# Fitting a nanobody to an Actinomycetes histidine phosphatase family protein

The surface this nanobody covers is a beta strand flanked by helices and loops, with both hydrophobic and charged side chains. It belongs to our target, a histidine phosphatase family protein from Actinomycetes. All structures and binding effects described here are computed, and none has been measured.

Target sequence: MPDVIRLVTHAELEEATTNDRQLSVSARLEAVLADGRSVVLLDDRGWSQSGPPGIRRYVTAEQIEATARTVVGPDEPFGGRTWEQMEDDHWGHLAGLLRHRGVDVTGGQLARLPHDVVLGERLRAWLA

Starting nanobody: QVQLQESGGGLVQAGSSLRLACAATGSISNINRMGWYRQAPGKQRGMVAIIDDDGYPTYADSVKGRFTISRDNAKNTVYLQMNSLKPEDTATYYCHADIERGDLIFLIEFHYWGQGTQVTVSS

Numbering is sequential along each chain, with no antibody scheme. The binder's CDR3 loop lies alongside the strand, forming backbone hydrogen bonds with target G46, S48 and S50. Each round makes substitutions in the current lead, initially the starting nanobody.

## Round 1: I105R, E109D, Y112F

Binder I105 grazes target S50, and E109 pairs its backbone with target S48. Binder Y112 rests against target R45 and hydrogen-bonds to target D75.

The variant scores far below the lead. It cannot be placed reliably on the target, so contacts offer no explanation.

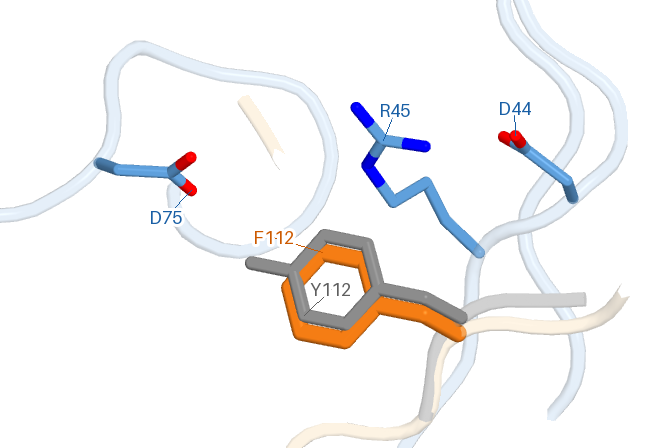
Binder Y112F beside target D44, R45 and D75, with the old side chain gray, the new one orange and target residues blue. Throughout, dashed lines are the polar contacts of just the one model drawn; the description keeps to bonds found in a majority of the models.

## Round 2: I28T, I105L, E109K

Binder I28, in CDR1, brushes target F78, while CDR3 residues I105 and E109 meet the target strand.

This is a poorer predicted binder. Its T28 has no stable contact, L105 skims target S50 and G51, and K109 keeps the backbone bond. Binder S27 even gains a hydrogen bond to target D75, leaving the cause unclear.

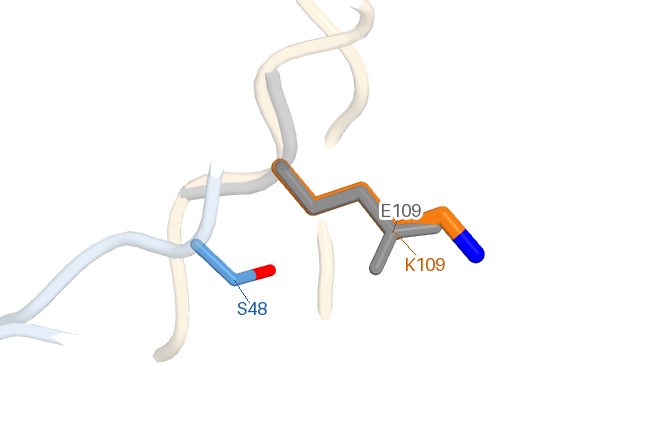
Binder E109K beside target S48.

## Round 3: S27N, E109G, F110Y

Binder S27 lies against target F78 and M86. Next to the strand-pairing E109, binder F110 nestles among target W47, T70 and V71.

The design scores below the lead and has no dependable pose. Glycine may loosen the strand, or tyrosine's hydroxyl may suit that largely hydrophobic patch poorly.

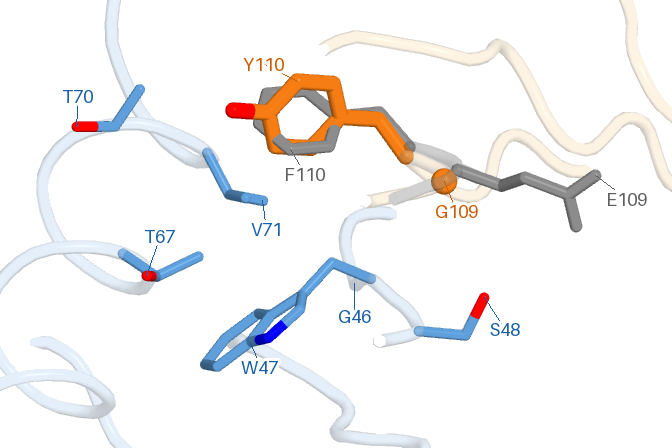
Binder F110Y and E109G near target W47, S48, T70 and V71.

## Round 4: I28T, L107I, E109K

Binder I28 lightly touches target F78, while binder L107 and E109 pair with the backbone of target S50 and S48.

This combination is expected to be a much weaker binder. Its placement is uncertain, and no single substitution can be blamed.

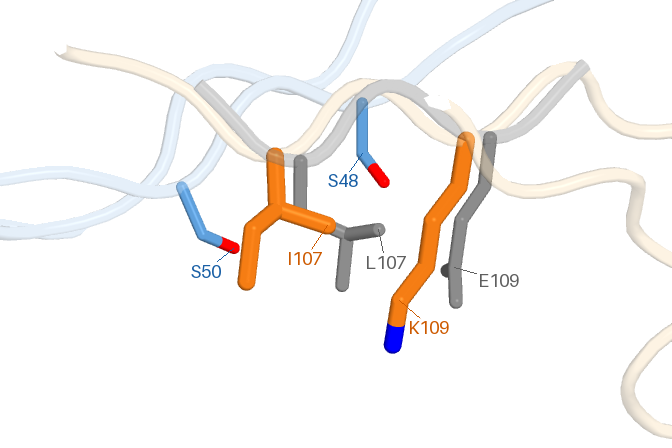
Binder E109K and L107I beside target S48 and S50.

## Round 5: F106L, L107I, F110L

Binder F106 covers target G51, I55 and Y58. Binder L107 pairs with target S50, and F110 occupies the patch around target W47.

The result is a poorer predicted binder. Its I107 keeps the backbone bond and I105 gains contact with target Y58, but L106 loses target G51 and L110 hardly reaches its patch. Leucine may be too small to replace these rings.

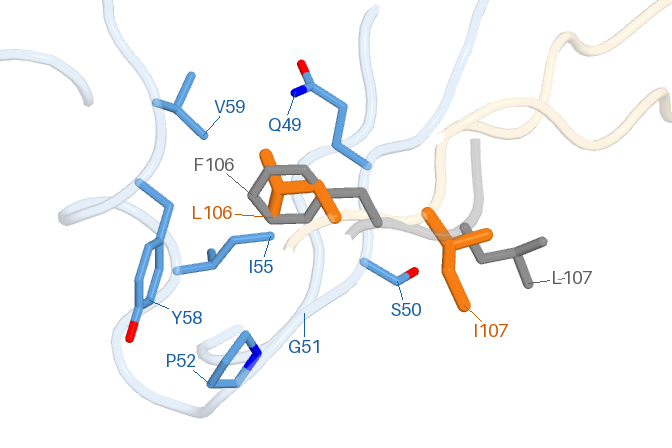
Binder F106L and L107I near target S50, G51, I55 and Y58.

## Round 6: I28T

Binder I28, at the fringe of target F78, now changes alone.

The variant scores below the lead. Threonine holds no lasting contact, although binder S27 settles against target D75. Isoleucine's hydrophobic bulk may help shape CDR1, and its loss could have contributed in rounds 2 and 4.

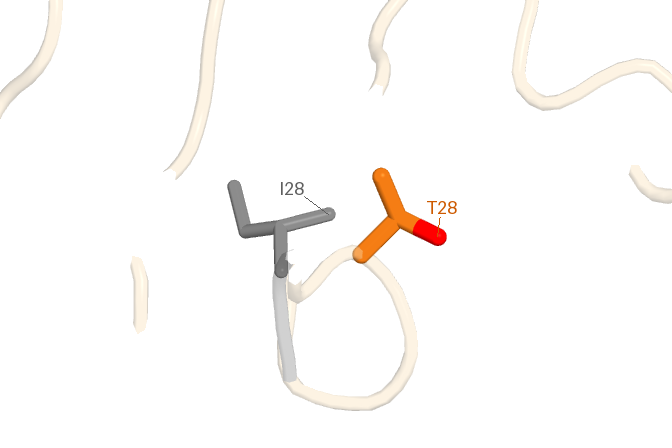
Binder I28T, with the old binder laid onto the new pose and no target residue near enough to draw.

## Round 7: S27D, L107Y, Y112W

Binder S27 contacts target F78 and M86, L107 pairs with target S50, and Y112 engages target R45 and D75.

This design is expected to be a weaker binder. Its Y107 preserves the pairing, but W112 lacks the hydrogen bond to target D75. Binder D27 also brings a negative charge close to that aspartate, making repulsion a plausible contributor.

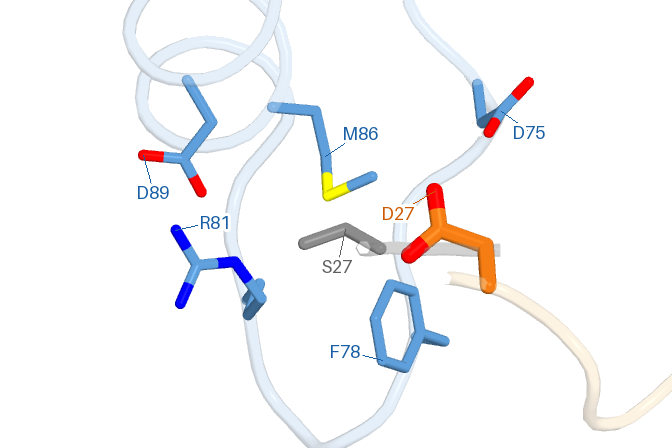
Binder S27D near target D75, F78 and M86.

## Round 8: S27Y, S29M, I108S

Binder S27 sits against target F78 and M86, S29 just reaches target F78, and I108 leans on target Q49.

The variant scores below the lead. Binder Y27 hydrogen-bonds to target R81 and M29 presses against target F78, but S108 only skims the strand. The packing lost there may outweigh the new CDR1 contacts.

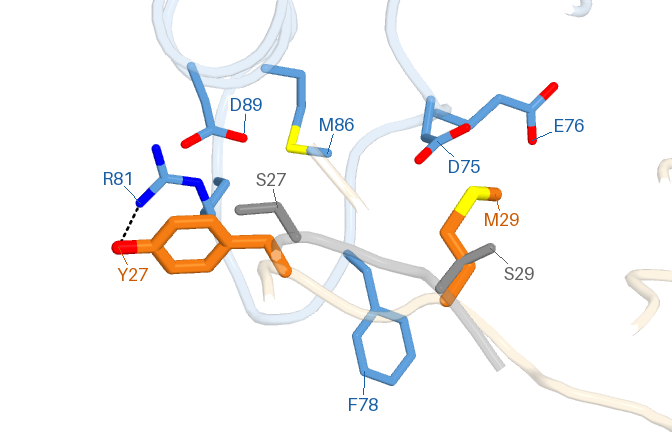
Binder S27Y and S29M near target F78, R81 and M86.

## Round 9: S29K, L107I, Y112D

Binder S29 brushes target F78, L107 bonds to target S50, and Y112 spans target R45 and D75.

This is a far poorer predicted binder, with no trustworthy pose. One possible reason is that binder D112 replaces an aromatic ring with a negative charge near target D75.

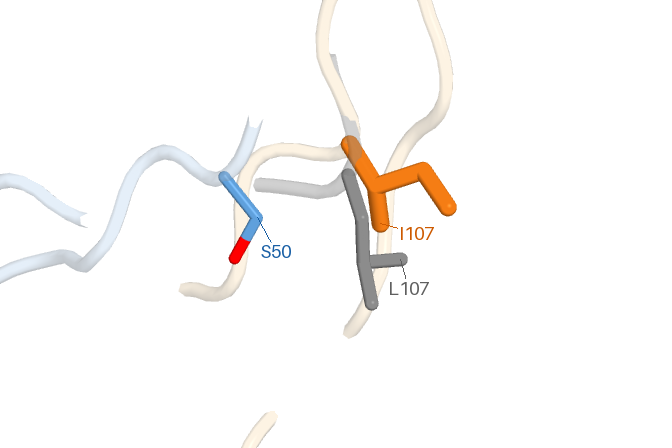
Binder L107I beside target S50.

## Round 10: S29H, E109F, Y112F

Binder S29 makes only glancing contact with target F78, E109 pairs with target S48, and Y112 meets target R45 and D75.

The design scores above the start and becomes the current lead, carrying all three substitutions forward. Binder H29 now rests on target F78, F109 retains the backbone bond, and F112 stays against target R45 without bonding to target D75. Added CDR1 packing or removal of the glutamate's charge may help, though neither is tested alone.

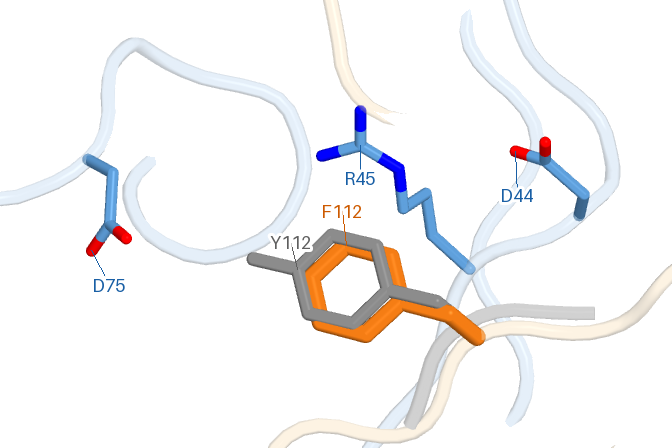
Binder Y112F beside target D44, R45 and D75.

## Round 11: I99L, F109G, F112V

In CDR3, binder I99 has no persistent target contact, F109 pairs with target S48, and F112 lies on target R45.

The variant is expected to be a much weaker binder, and its position is unresolved. Glycine could destabilize the strand, as suspected in round 3, while valine offers target R45 less surface.

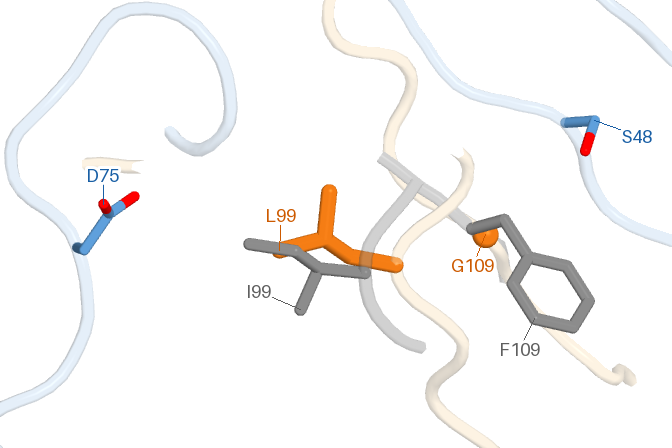
Binder F109G and I99L near target S48 and D75.

## Round 12: I99R, L104P, L107V

Neither I99 nor L104 in the binder's CDR3 steadily touches the target, whereas L107 pairs with target S50.

This better predicted binder becomes the current lead, keeping all three substitutions. Its R99 forms a salt bridge with target D75, V107 maintains the pairing, and P104 makes no lasting contact. Elsewhere, binder S27 hydrogen-bonds to target D75, F106 adds contact with target S50, and Q1 trades packing against target H93 for a bond to target G73's backbone. The salt bridge is an appealing explanation, but the other substitutions may contribute by shaping the loop.

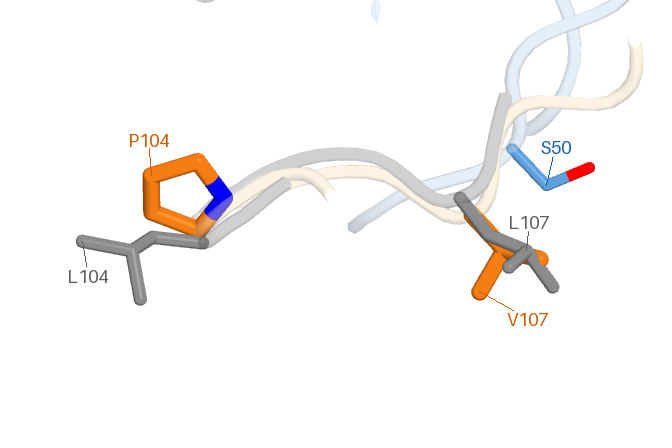
Binder L107V and L104P, with target S50.

## Round 13: I105V, F106S, F109W

Binder I105 skims target S50, G51 and P52. Binder F106 fits among target Q49, S50, I55, Y58 and V59, and F109 pairs with target S48.

The design scores far below the lead. Binder V105 grazes target P52 and W109 adds packing against target S48. Binder S106 hydrogen-bonds to target Q49 but loses the ring's hydrophobic contacts, probably the main cost.

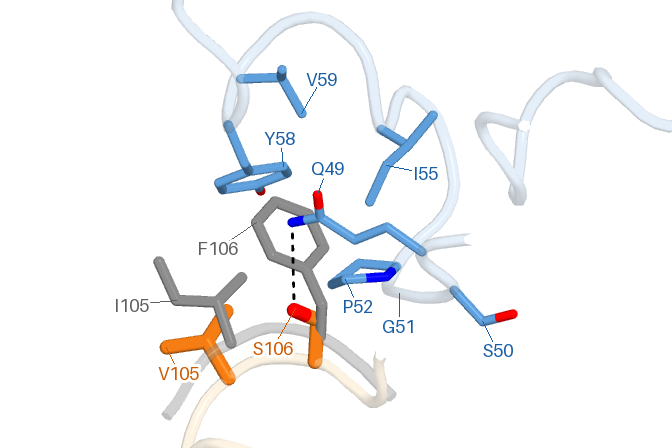
Binder F106S and I105V near target Q49, P52, I55, Y58 and V59.

## Round 14: I105L

Binder I105 sits at the interface's rim, loosely touching target S50, G51 and P52.

The variant scores about level with the lead and is not kept. Leucine settles against target P52 and Y58, but extra contact here apparently adds little.

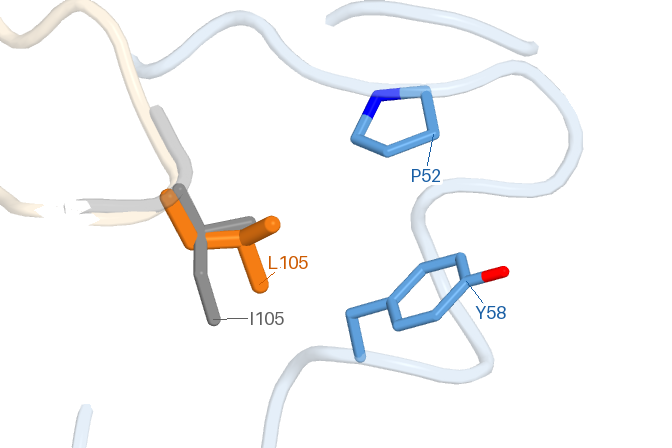
Binder I105L beside target P52 and Y58.

## Round 15: F106Y

This substitution adds a hydroxyl to binder F106, which sits between the strand and target I55, Y58 and V59.

The result is a poorer predicted binder. Tyrosine hydrogen-bonds to target Y58's backbone but loses packing against target Q49, S50 and V59. Accommodating the hydroxyl probably shifts the ring from its snug position.

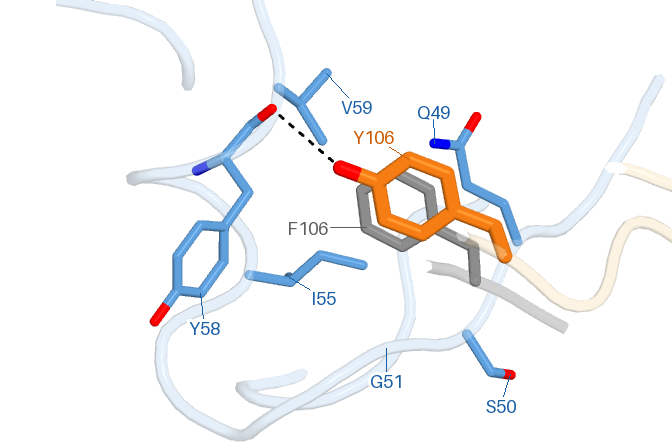
Binder F106Y near target Q49, S50, I55, Y58 and V59.

## Round 16: G102P

Binder G102 lies in CDR3 without any consistent target contact.

The variant scores above the lead and replaces it. Proline makes no stable contact either, so contacts do not explain the gain. Its restricted backbone may hold the loop nearer its bound shape.

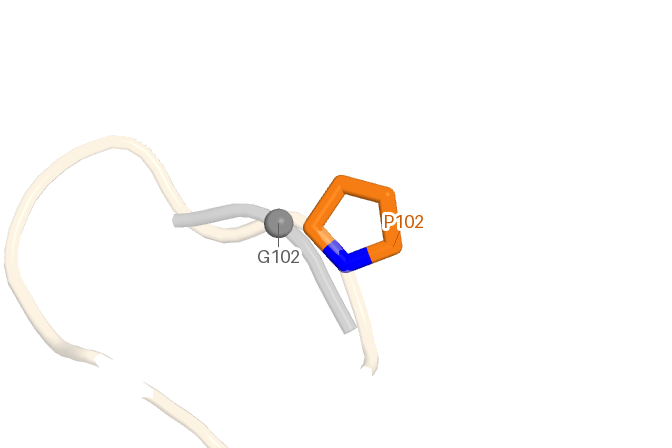
Binder G102P, with no target residue near enough to draw.

## The final design

The best design overall comes from round 16 and carries S29H, I99R, G102P, L104P, L107V, E109F and Y112F. It is expected to be a much stronger binder than the start, and its interface is predicted with confidence.

Final sequence: QVQLQESGGGLVQAGSSLRLACAATGSIHNINRMGWYRQAPGKQRGMVAIIDDDGYPTYADSVKGRFTISRDNAKNTVYLQMNSLKPEDTATYYCHADRERPDPIFVIFFHFWGQGTQVTVSS

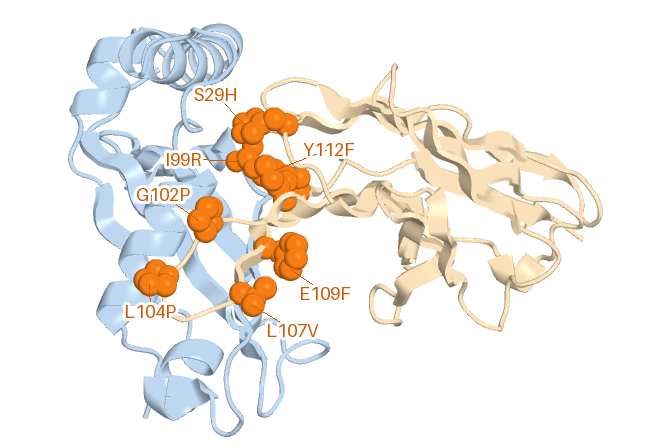
The final complex, with the target pale blue, the binder pale orange and side chains that differ from the start as orange spheres.

## What this target wants

The predictions favor a CDR3 that extends the target's sheet. Binder positions 107, 109 and 111, followed by framework W113, pair with the backbone of target S50, S48, G46 and D44.

Hydrophobic side chains appear to anchor that strand: binder F106 by target I55 and Y58, I108 on target Q49, F110 by target W47 and V71, and F112 on target R45. Among these, only position 106 is tested alone, with phenylalanine preferred to tyrosine. The favored design also puts binder R99 opposite target D75, H29 on target F78, and proline at loop positions 102 and 104.

The predictions argue against threonine at binder position 28. Less certainly, since these substitutions come in groups, they discourage glycine at 109, smaller side chains at the hydrophobic anchors, and negative charge near target D75.